# Editing a minibinder against a tick farnesoic acid O-methyltransferase

The surface covered by this binder combined a patch of strands and loops, where valines and a leucine lay among charged side chains, with a neighboring helical stretch. It belonged to farnesoic acid O-methyltransferase from hard ticks (Ixodidae), possibly a single domain of that protein. The binder was a 67-residue miniprotein with four strands and a helix.

Target sequence: MIGTCPVVSNFPKRARNASKVLVSSRNCLAVSQYRPPCHWVLCHGESIPPNAVPGGEDKGGRAMFVARAVHEGDVIPGKVVPSRGFCYVPYKKEEHCYKDYQVLVSDGASLAWLPSSGGDVPSGAIQGGVTSSGEPLYIGRARHEGNLTVGKFHPSHKTVYVPFGGVEYGYSQYEILVCETINF

Starting binder: MKVRWITPNEFLLVVGENVAYVWIEFEEGMVRAFVQEKGSKSFKMYEVPEEKLDEFLEALIEKLESN

Co-folded model of the target and the binder:
């Protein structure tokens, strides 16, 4: 997959400016040949791509993978279990599920899960989402009742939230997915 | 209206309370756009000629402004 360049609109007027944003995006995409070692892939249902990044497992040892879905205008890190065909994400005390989601895939990335607490964003943390108000969300996990469960790290809340059983659970001790420093 | 870039090929369009997630892929003069509006459970996929992409996004922004 051919990578893309960041594009920032320089036309902050109230008027509709989609064409100017997209001219910038198109010019950036046309010159980019970068393929990042870790990237997101659109998925539907049970169709999980090869090289999906594992993030945890349930009590029975069934693997789950790092995913994200769009909910209520937020892009939210969460989990997918391939046999279920849904991405599960935590939001406002609830677990939500989506059949249309993205999965994190790795093509040679050096990834690690860093034990953490306190809300600081570790060097190399992979941004997995964003709130509709613009706060970056990162990929976290915590053990919930024996299940190593992937969810969102919300730095301003100093919390990793994980989706489980219809509920959003918060943990102040957690792990954060990072790309190791030699690749930054 | 605000544009919140996530990666070079995906962004949020934010118009008041209305939000659309947009993922764009360029393929040989065509664009495949995946759109998920706030409240929707699914992507809607659009294939447009690259030269029509601006018109497509203007229409999407207008839809968000009118809701």
């Amino acid at each position: 997959m051919i990578g893309t360049c960041p594009v920032v609109s320089n036309f902050p007027k109230r008027a509709r400016n989609a064409s100017k944003v997209l001219v910038s995006s198109r010019n950036c995409l046309a010159v980019s040949q970068y393929r990042p070692p870790c990237h997101w892939v659109l998925c539907h249902g049970e169709s999980i791509p090869p090289n999906a990044v594992p993030g945890g497992e349930d009590k029975g040892g069934r693997a789950m993978f790092v995913a994200r879905a769009v909910h209520e205008g937020d892009v939210i890190p969460g989990k997918v279990v391939p046999s279920r065909g849904f991405c599960y994400v935590p939001y406002k005390k609830e677990e939500h599920c989506y059949k249309d989601y993205q999965v994190l895939v790795s093509d040679g990335a050096s990834l690690a899960w860093l034990p953490s607490s306190g809300g600081d964003v570790p060097s190399g943390a992979i941004q997995g989402g964003v709130t509709s108000s613009g706060e970056p969300l990162y990929i976290g996990r915590a053990r919930h009742e024996g299940n190593l469960t992937v969810g969102k790290f919300h730095p301003s809340h100093k919390t990793v939230y994980v989706p489980f059983g219809g509920v959003e659970y918060g943990y102040s001790q957690y792990e954060i997915l990072v790309c190791e420093t030699i690749n930054f | 209206m605000k544009v919140r870039w996530i990666t070079p090929n995906e962004f949020l369009l934010v118009v008041g309370e209305n939000v659309a997630y947009v993922w764009i892929e360029f393929e040989e003069g065509m664009v495949r756009a995946f759109v998920q509006e706030k409240g929707s459970k699914s992507f809607k996929m659009y294939e447009v000629p690259e030269e029509k992409l601006d018109e497509f996004l203007e229409a999407l922004i207008e839809k968000l402004e009118s809701n």

All structures and effects on binding here were computed, not measured, with each outcome reflecting how a structure prediction model judged the interface. Every candidate was made from the best design so far, called the reference, and compared with it.

## E62K

Glu62, in the binder's helix, had no lasting contact with the target. The binder bearing E62K was predicted to stick about as well as the reference, which stayed in place. The pose shifted, but lysine found no steady partner either, which probably explains why reversing the charge mattered little.

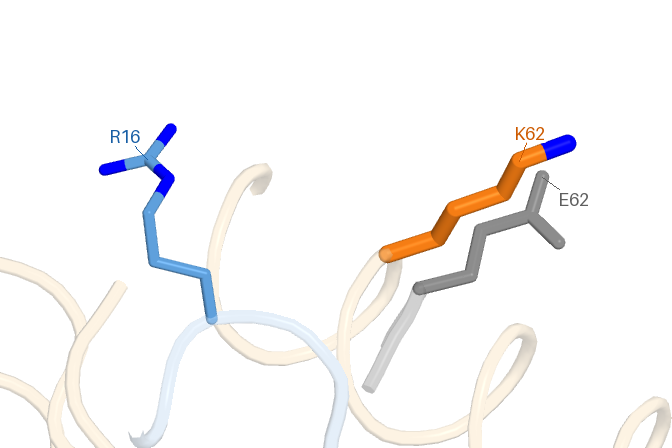
E62K near target Arg16, with the old side chain in gray, the new one in orange and the target in blue. Here and below, any dashes link polar atoms that lie close in one sampled model; the text counts only contacts that most of the models share.

## Y21L

Tyr21, on the binder's third strand, rested against target Val70 and Val75. The modelled interaction of the Y21L variant lost much of its strength, and the edit was dropped. No reliable pose emerged. Leucine is hydrophobic too, so the loss suggested a need for tyrosine's broad ring, its hydroxyl, or both.

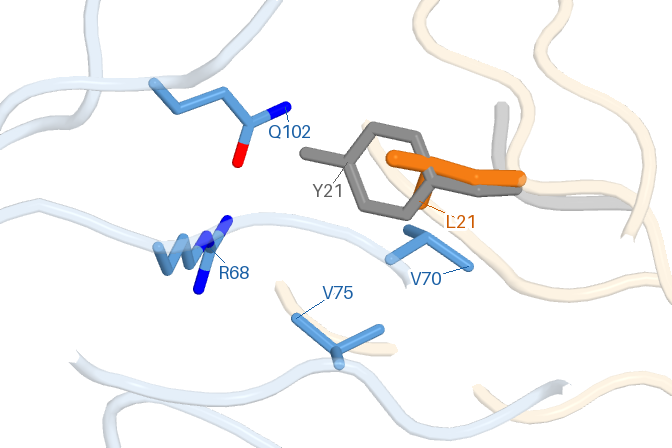
Y21L with target Arg68, Val70, Val75 and Gln102.

## E50Y and E58I

In the binder's helix, Glu50 made a backbone hydrogen bond to target Arg26, and Glu58 grazed target Ala18. Predicted affinity for the double variant went down sharply, and it was set aside. Its placement was uncertain. Replacing two acids with bulky, uncharged residues may have disturbed the helix or its fit, but neither edit could be blamed individually.

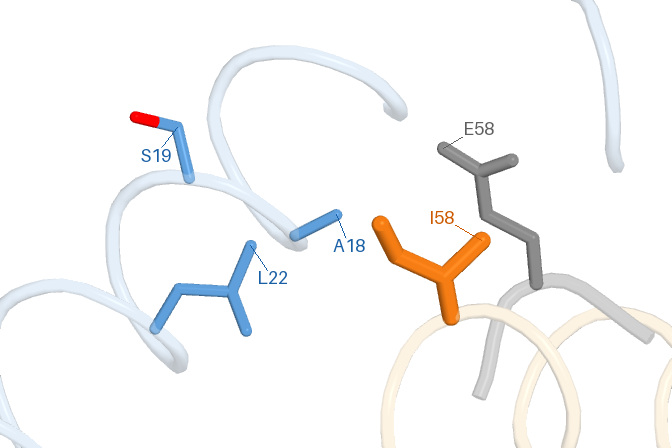
E58I with target Ala18, Ser19 and Leu22.

## E10D

Glu10, on the binder's second strand, formed a salt bridge with target Arg68. The E10D variant's predicted engagement with the target intensified, and it became the reference. Aspartate kept the bridge, while binder Ile6 gained contact with target Gly129 and binder Leu12 with target Val75. The acid, shorter by one methylene, may have drawn the binder's sheet closer to this patch.

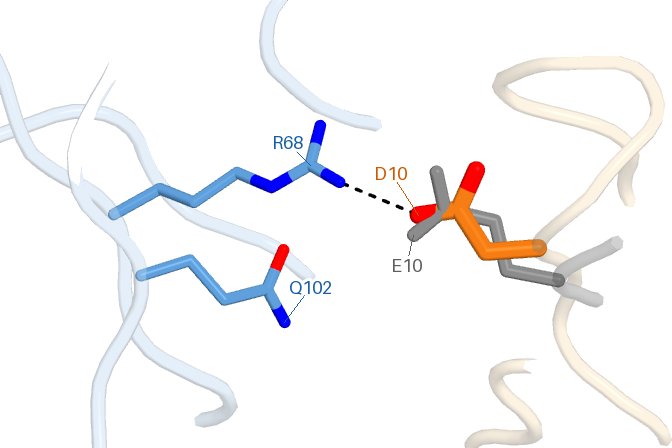
E10D with target Arg68 and Gln102.

## K41A

Lys41, in a binder loop, hydrogen-bonded to the backbone of target Cys97 and lay against Tyr98. The binder bearing K41A was predicted to stick less well than the reference, so lysine stayed. Alanine still touched Tyr98 but lost the hydrogen bond, which had likely helped secure the loop.

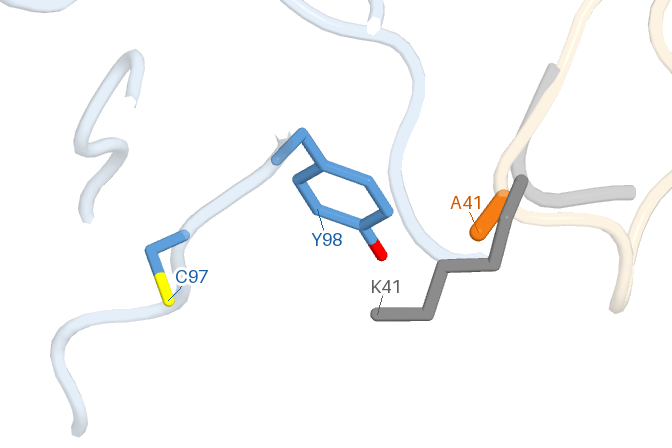
K41A with target Cys97 and Tyr98.

## L13Q and E62K

Neither Leu13, on the binder's second strand, nor Glu62, in its helix, touched the target consistently. The variant's computed interaction was far weaker than that of the reference, and both edits were discarded. The model could not settle on a pose. Since E62K alone had been neutral in the starting design, suspicion fell on L13Q, which may have put a polar group into the binder's core.

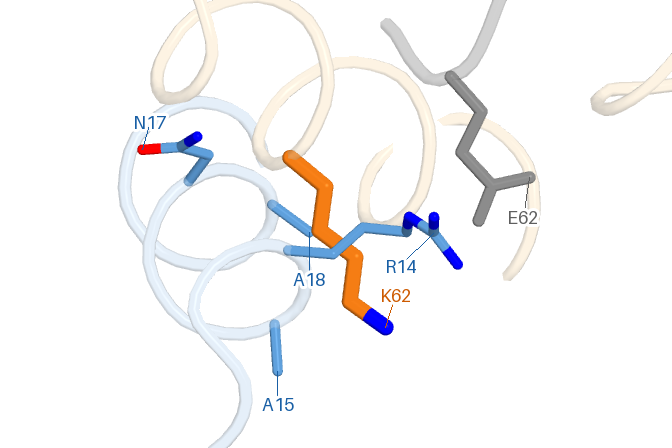
E62K, with the variant overlaid on the earlier design's pose, near target Arg14, Ala15, Asn17 and Ala18.

## V14A

Val14, on the binder's second strand, only brushed target Ser132. Predicted affinity for the V14A variant fell steeply, and valine was retained. No dependable pose was found. So light a contact hardly explained the loss, but valine favors strands more than alanine does and may have supported the sheet.

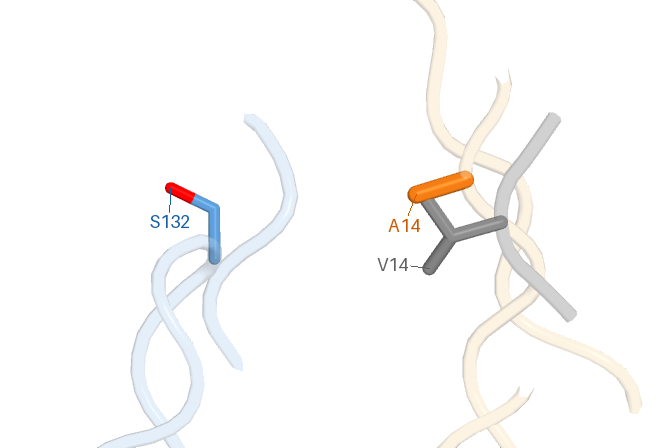
V14A with target Ser132.

## L12I and F26Y

Binder Leu12, on the second strand, contacted target Val75 and Val130, while binder Phe26, on the third, met target Leu29 and Ser32. The variant's modelled engagement faded, leaving the reference unchanged.

Ile12 kept Val130 but traded Val75 for Ser132. Tyr26 kept Leu29, lost Ser32 and hydrogen-bonded to target Ser25. Binder Phe11 and Ile61 also reached target Val21 and Asn17, respectively. Losing the hydrophobic contact with Val75 may have outweighed these gains, though the edits were not separated.

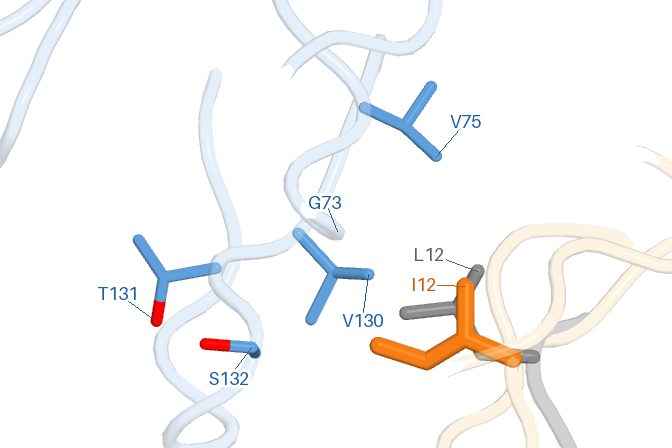
L12I with target Gly73, Val75, Val130, Thr131 and Ser132.

## N9I and F43T

Both positions lay in binder loops. Asn9 skimmed target Cys28, while Phe43 leaned on target Leu42 and Asp100 and made a backbone hydrogen bond to the latter. The binder bearing both edits was expected to stick less well than the reference and was not kept.

It adopted a different pose, with Ile9 against target Val7 and Thr43 hardly reaching Asp100. Losing the ring's coverage of Leu42 was a plausible cause, but N9I could have contributed as well.

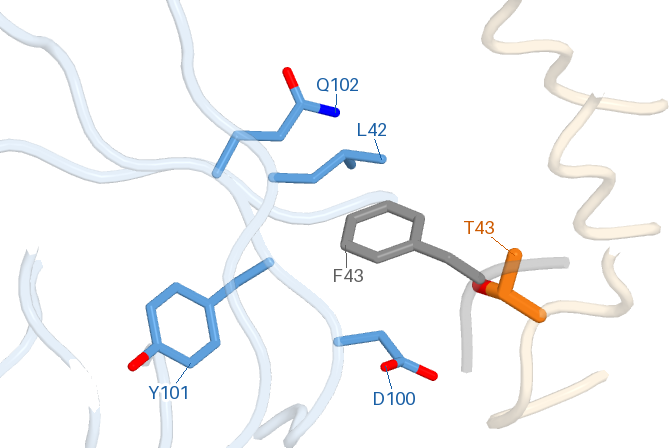
F43T with target Leu42, Asp100, Tyr101 and Gln102.

## P8I and F43K

In the binder's loops, Pro8 touched target Val31, and Phe43 still contacted target Leu42 and Asp100. The predicted interaction of this variant weakened greatly, and the reference stood. The binder could not be placed with confidence. Lysine might have suited acidic Asp100, but it lacks a flat hydrophobic face, and removing proline may have loosened the turn. The two effects could not be disentangled.

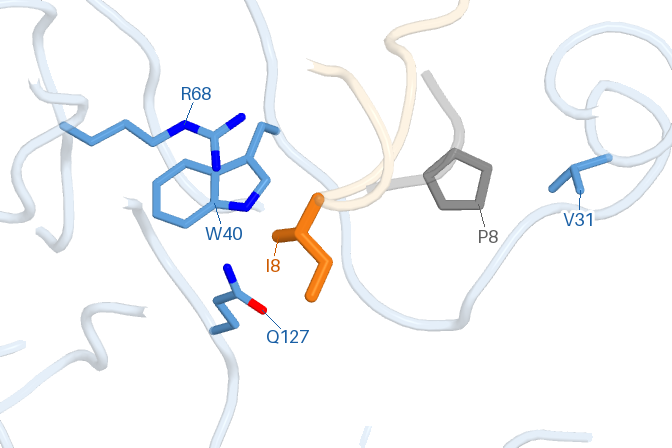
P8I, with the variant overlaid on the earlier design's pose, near target Val31, Trp40, Arg68 and Gln127.

## F11Y

Phe11, on the binder's second strand, had no persistent target contact. Predicted affinity for the F11Y variant dropped a long way, and the edit was rejected. Yet Tyr11 touched target Val21, and binder Glu50 gained a salt bridge with target Arg26. These contacts did not explain the result; the added hydroxyl may have been poorly accommodated in hydrophobic surroundings.

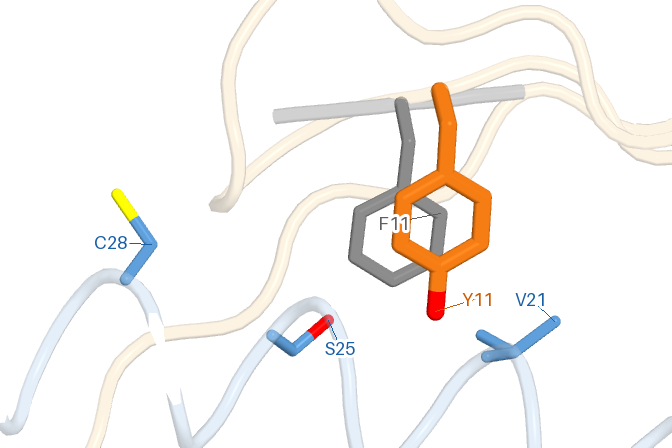
F11Y with target Val21, Ser25 and Cys28.

## S42D

Ser42, in a binder loop, made glancing contact with target Asp100. The S42D variant's predicted engagement diminished, so serine remained. The new carboxylate sat close to that of Asp100, and binder Ile6 lost its contact with target Gly129. Repulsion between the acids probably nudged the binder out of its fit.

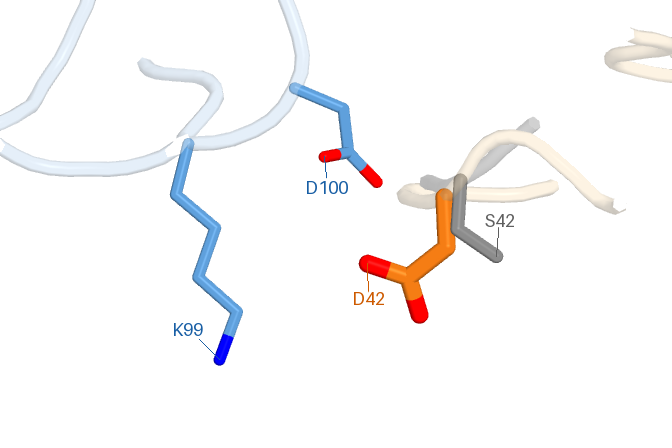
S42D with target Lys99 and Asp100.

## F26E

Phe26, on the binder's third strand, lay against target Leu29 and Ser32. The binder bearing F26E was predicted to stick far less well than the reference and went no further. Its pose was unresolved. A charged carboxylate was presumably a poor substitute for an aromatic ring beside Leu29.

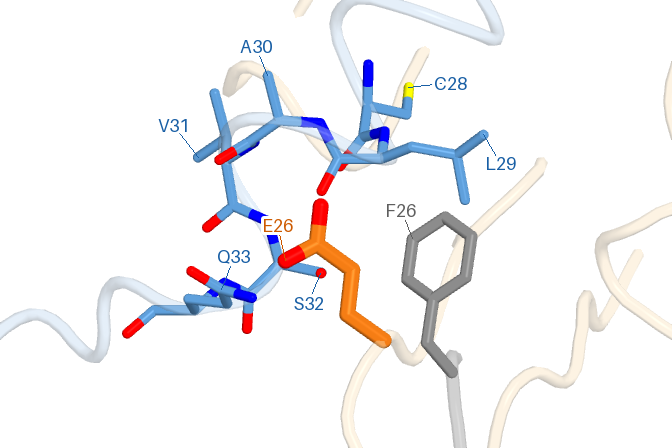
F26E, with the variant overlaid on the earlier design's pose, near target Cys28, Leu29, Val31 and Ser32.

## W23L

Trp23, on the binder's third strand, spanned target Trp40, Leu42 and Gln102. The modelled interaction of the W23L variant gained strength, and this design, still carrying E10D, became the reference.

Leu23 kept only Leu42. The pose shifted, and binder Glu50 recovered its backbone hydrogen bond to target Arg26. The large indole may have propped the surfaces apart, whereas leucine let them settle while still reaching a hydrophobic partner.

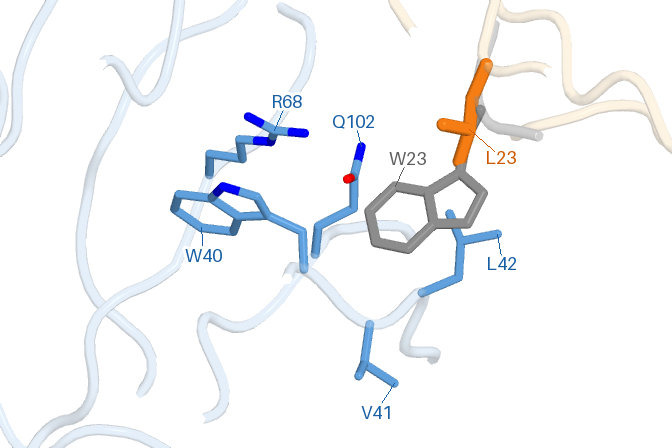
W23L with target Trp40, Leu42, Arg68 and Gln102.

## N9V

Asn9, in the loop between the binder's first two strands, had no regular target contact in this reference. Predicted affinity for the N9V variant went down markedly, so asparagine stayed. No trustworthy pose resulted, and lost contacts offered no explanation. Asparagine tolerates turn geometries that beta-branched residues resist, which would also fit the earlier decline of the candidate containing N9I.

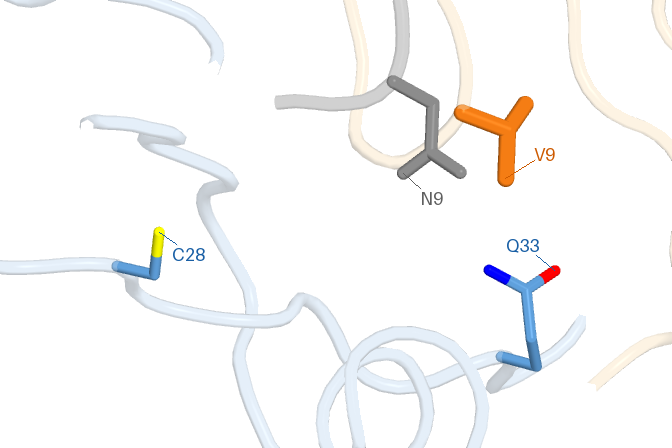
N9V with target Cys28 and Gln33.

## P8D and L23V

Binder Pro8, in the first turn, now rested on target Cys28, and binder Leu23, on the third strand, on target Leu42. The variant's computed engagement faded severely, and neither edit was carried forward.

Asp8 only grazed target Ser25 and Cys28, while Val23 lost Leu42 and just brushed Gln102. Binder Arg4 exchanged its packing against target Val130 for Ser132, and binder Tyr21 gained a hydrogen bond to target Arg68 and contact with Gln102. Valine may have been too short, or the turn may have needed proline; the pairing left both possibilities open.

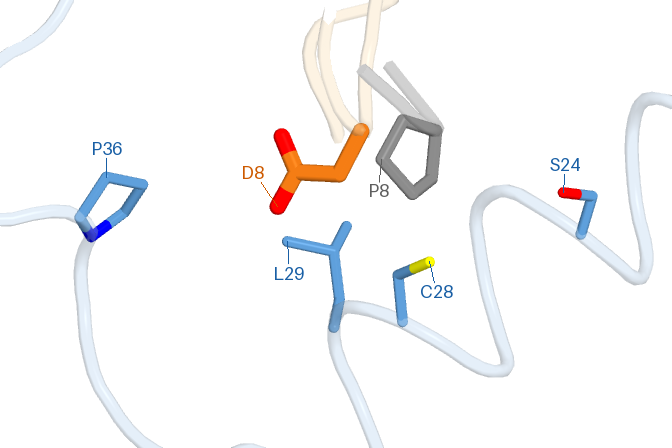
P8D with target Ser24, Cys28, Leu29 and Pro36.

## R4Y and T7S

On the binder's first strand, Arg4 lay along target Val130, Ser133 and Gly134 and hydrogen-bonded to the backbones of Ser132 and Ser133. Thr7, on the same strand, had no stable target contact. The binder bearing R4Y and T7S was predicted to stick better than the reference and replaced it.

Tyr4 covered Ser132, Ser133 and Gly134 and retained the hydrogen bond to the Ser133 backbone, while Ser7 stayed clear of the target. The pose shifted, and binder Glu50 lost its bond to target Arg26. A flat ring may have suited this loop of small residues, but neither edit was tested alone.

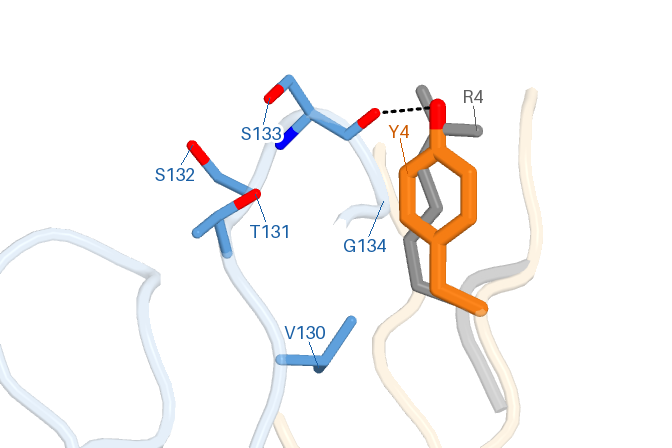
R4Y with target Val130, Thr131, Ser132, Ser133 and Gly134.

## The design carrying R4Y, T7S, E10D and W23L

This last reference was the best design overall. Its interface was modelled with confidence, and its predicted binding was far better than that of the start.

Final binder: MKVYWISPNDFLLVVGENVAYVLIEFEEGMVRAFVQEKGSKSFKMYEVPEEKLDEFLEALIEKLESN

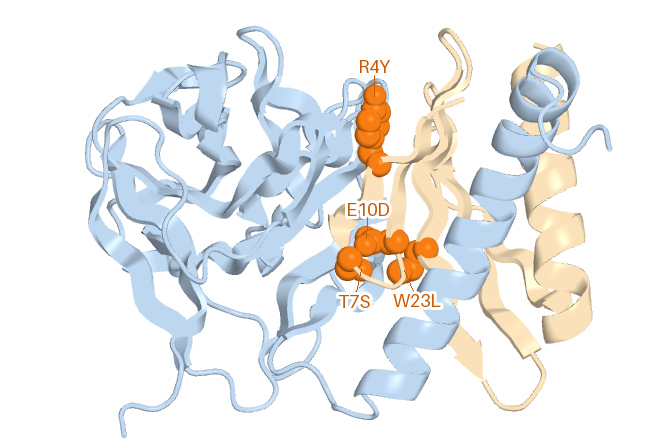
The whole final complex, with the target in pale blue, the binder in pale orange and the side chains that differ from the start as orange spheres.

## What this target wants from a binder

The predictions favored a sheet that covered the target's hydrophobic residues and met its polar groups precisely. Binder Tyr21 lay over target Val70 and Val75 and, in the final model, hydrogen-bonded to Arg68 and Gln102, a dual role leucine could not fill. The short acid at binder position 10 was preferred against target Arg68. Binder Ile6 and Leu12 supplied aliphatic contact with target Val75 and Val130.

Around target Leu42, the favored arrangement was a medium-sized leucine at binder position 23 together with Phe34 and Phe43. Binder Phe26 provided a nonpolar ring for target Leu29, and Lys41 a long hydrogen-bond donor for the target's Cys97 backbone. Tyrosine at binder position 4, tried only alongside Ser7, fitted the target loop from Ser132 to Gly134.

The predictions disfavored acids at binder positions 26 and 42, beta-branched residues at 9, a hydroxyl on Phe11 and a smaller side chain at 14. Candidates replacing Pro8, Leu13 or Phe43 also fared poorly, although always with a second edit. Overall, the models favored preserving the residues likely to shape the binder's sheet and turns, even those with little target contact, and choosing side chains for fit over sheer size or extra contacts.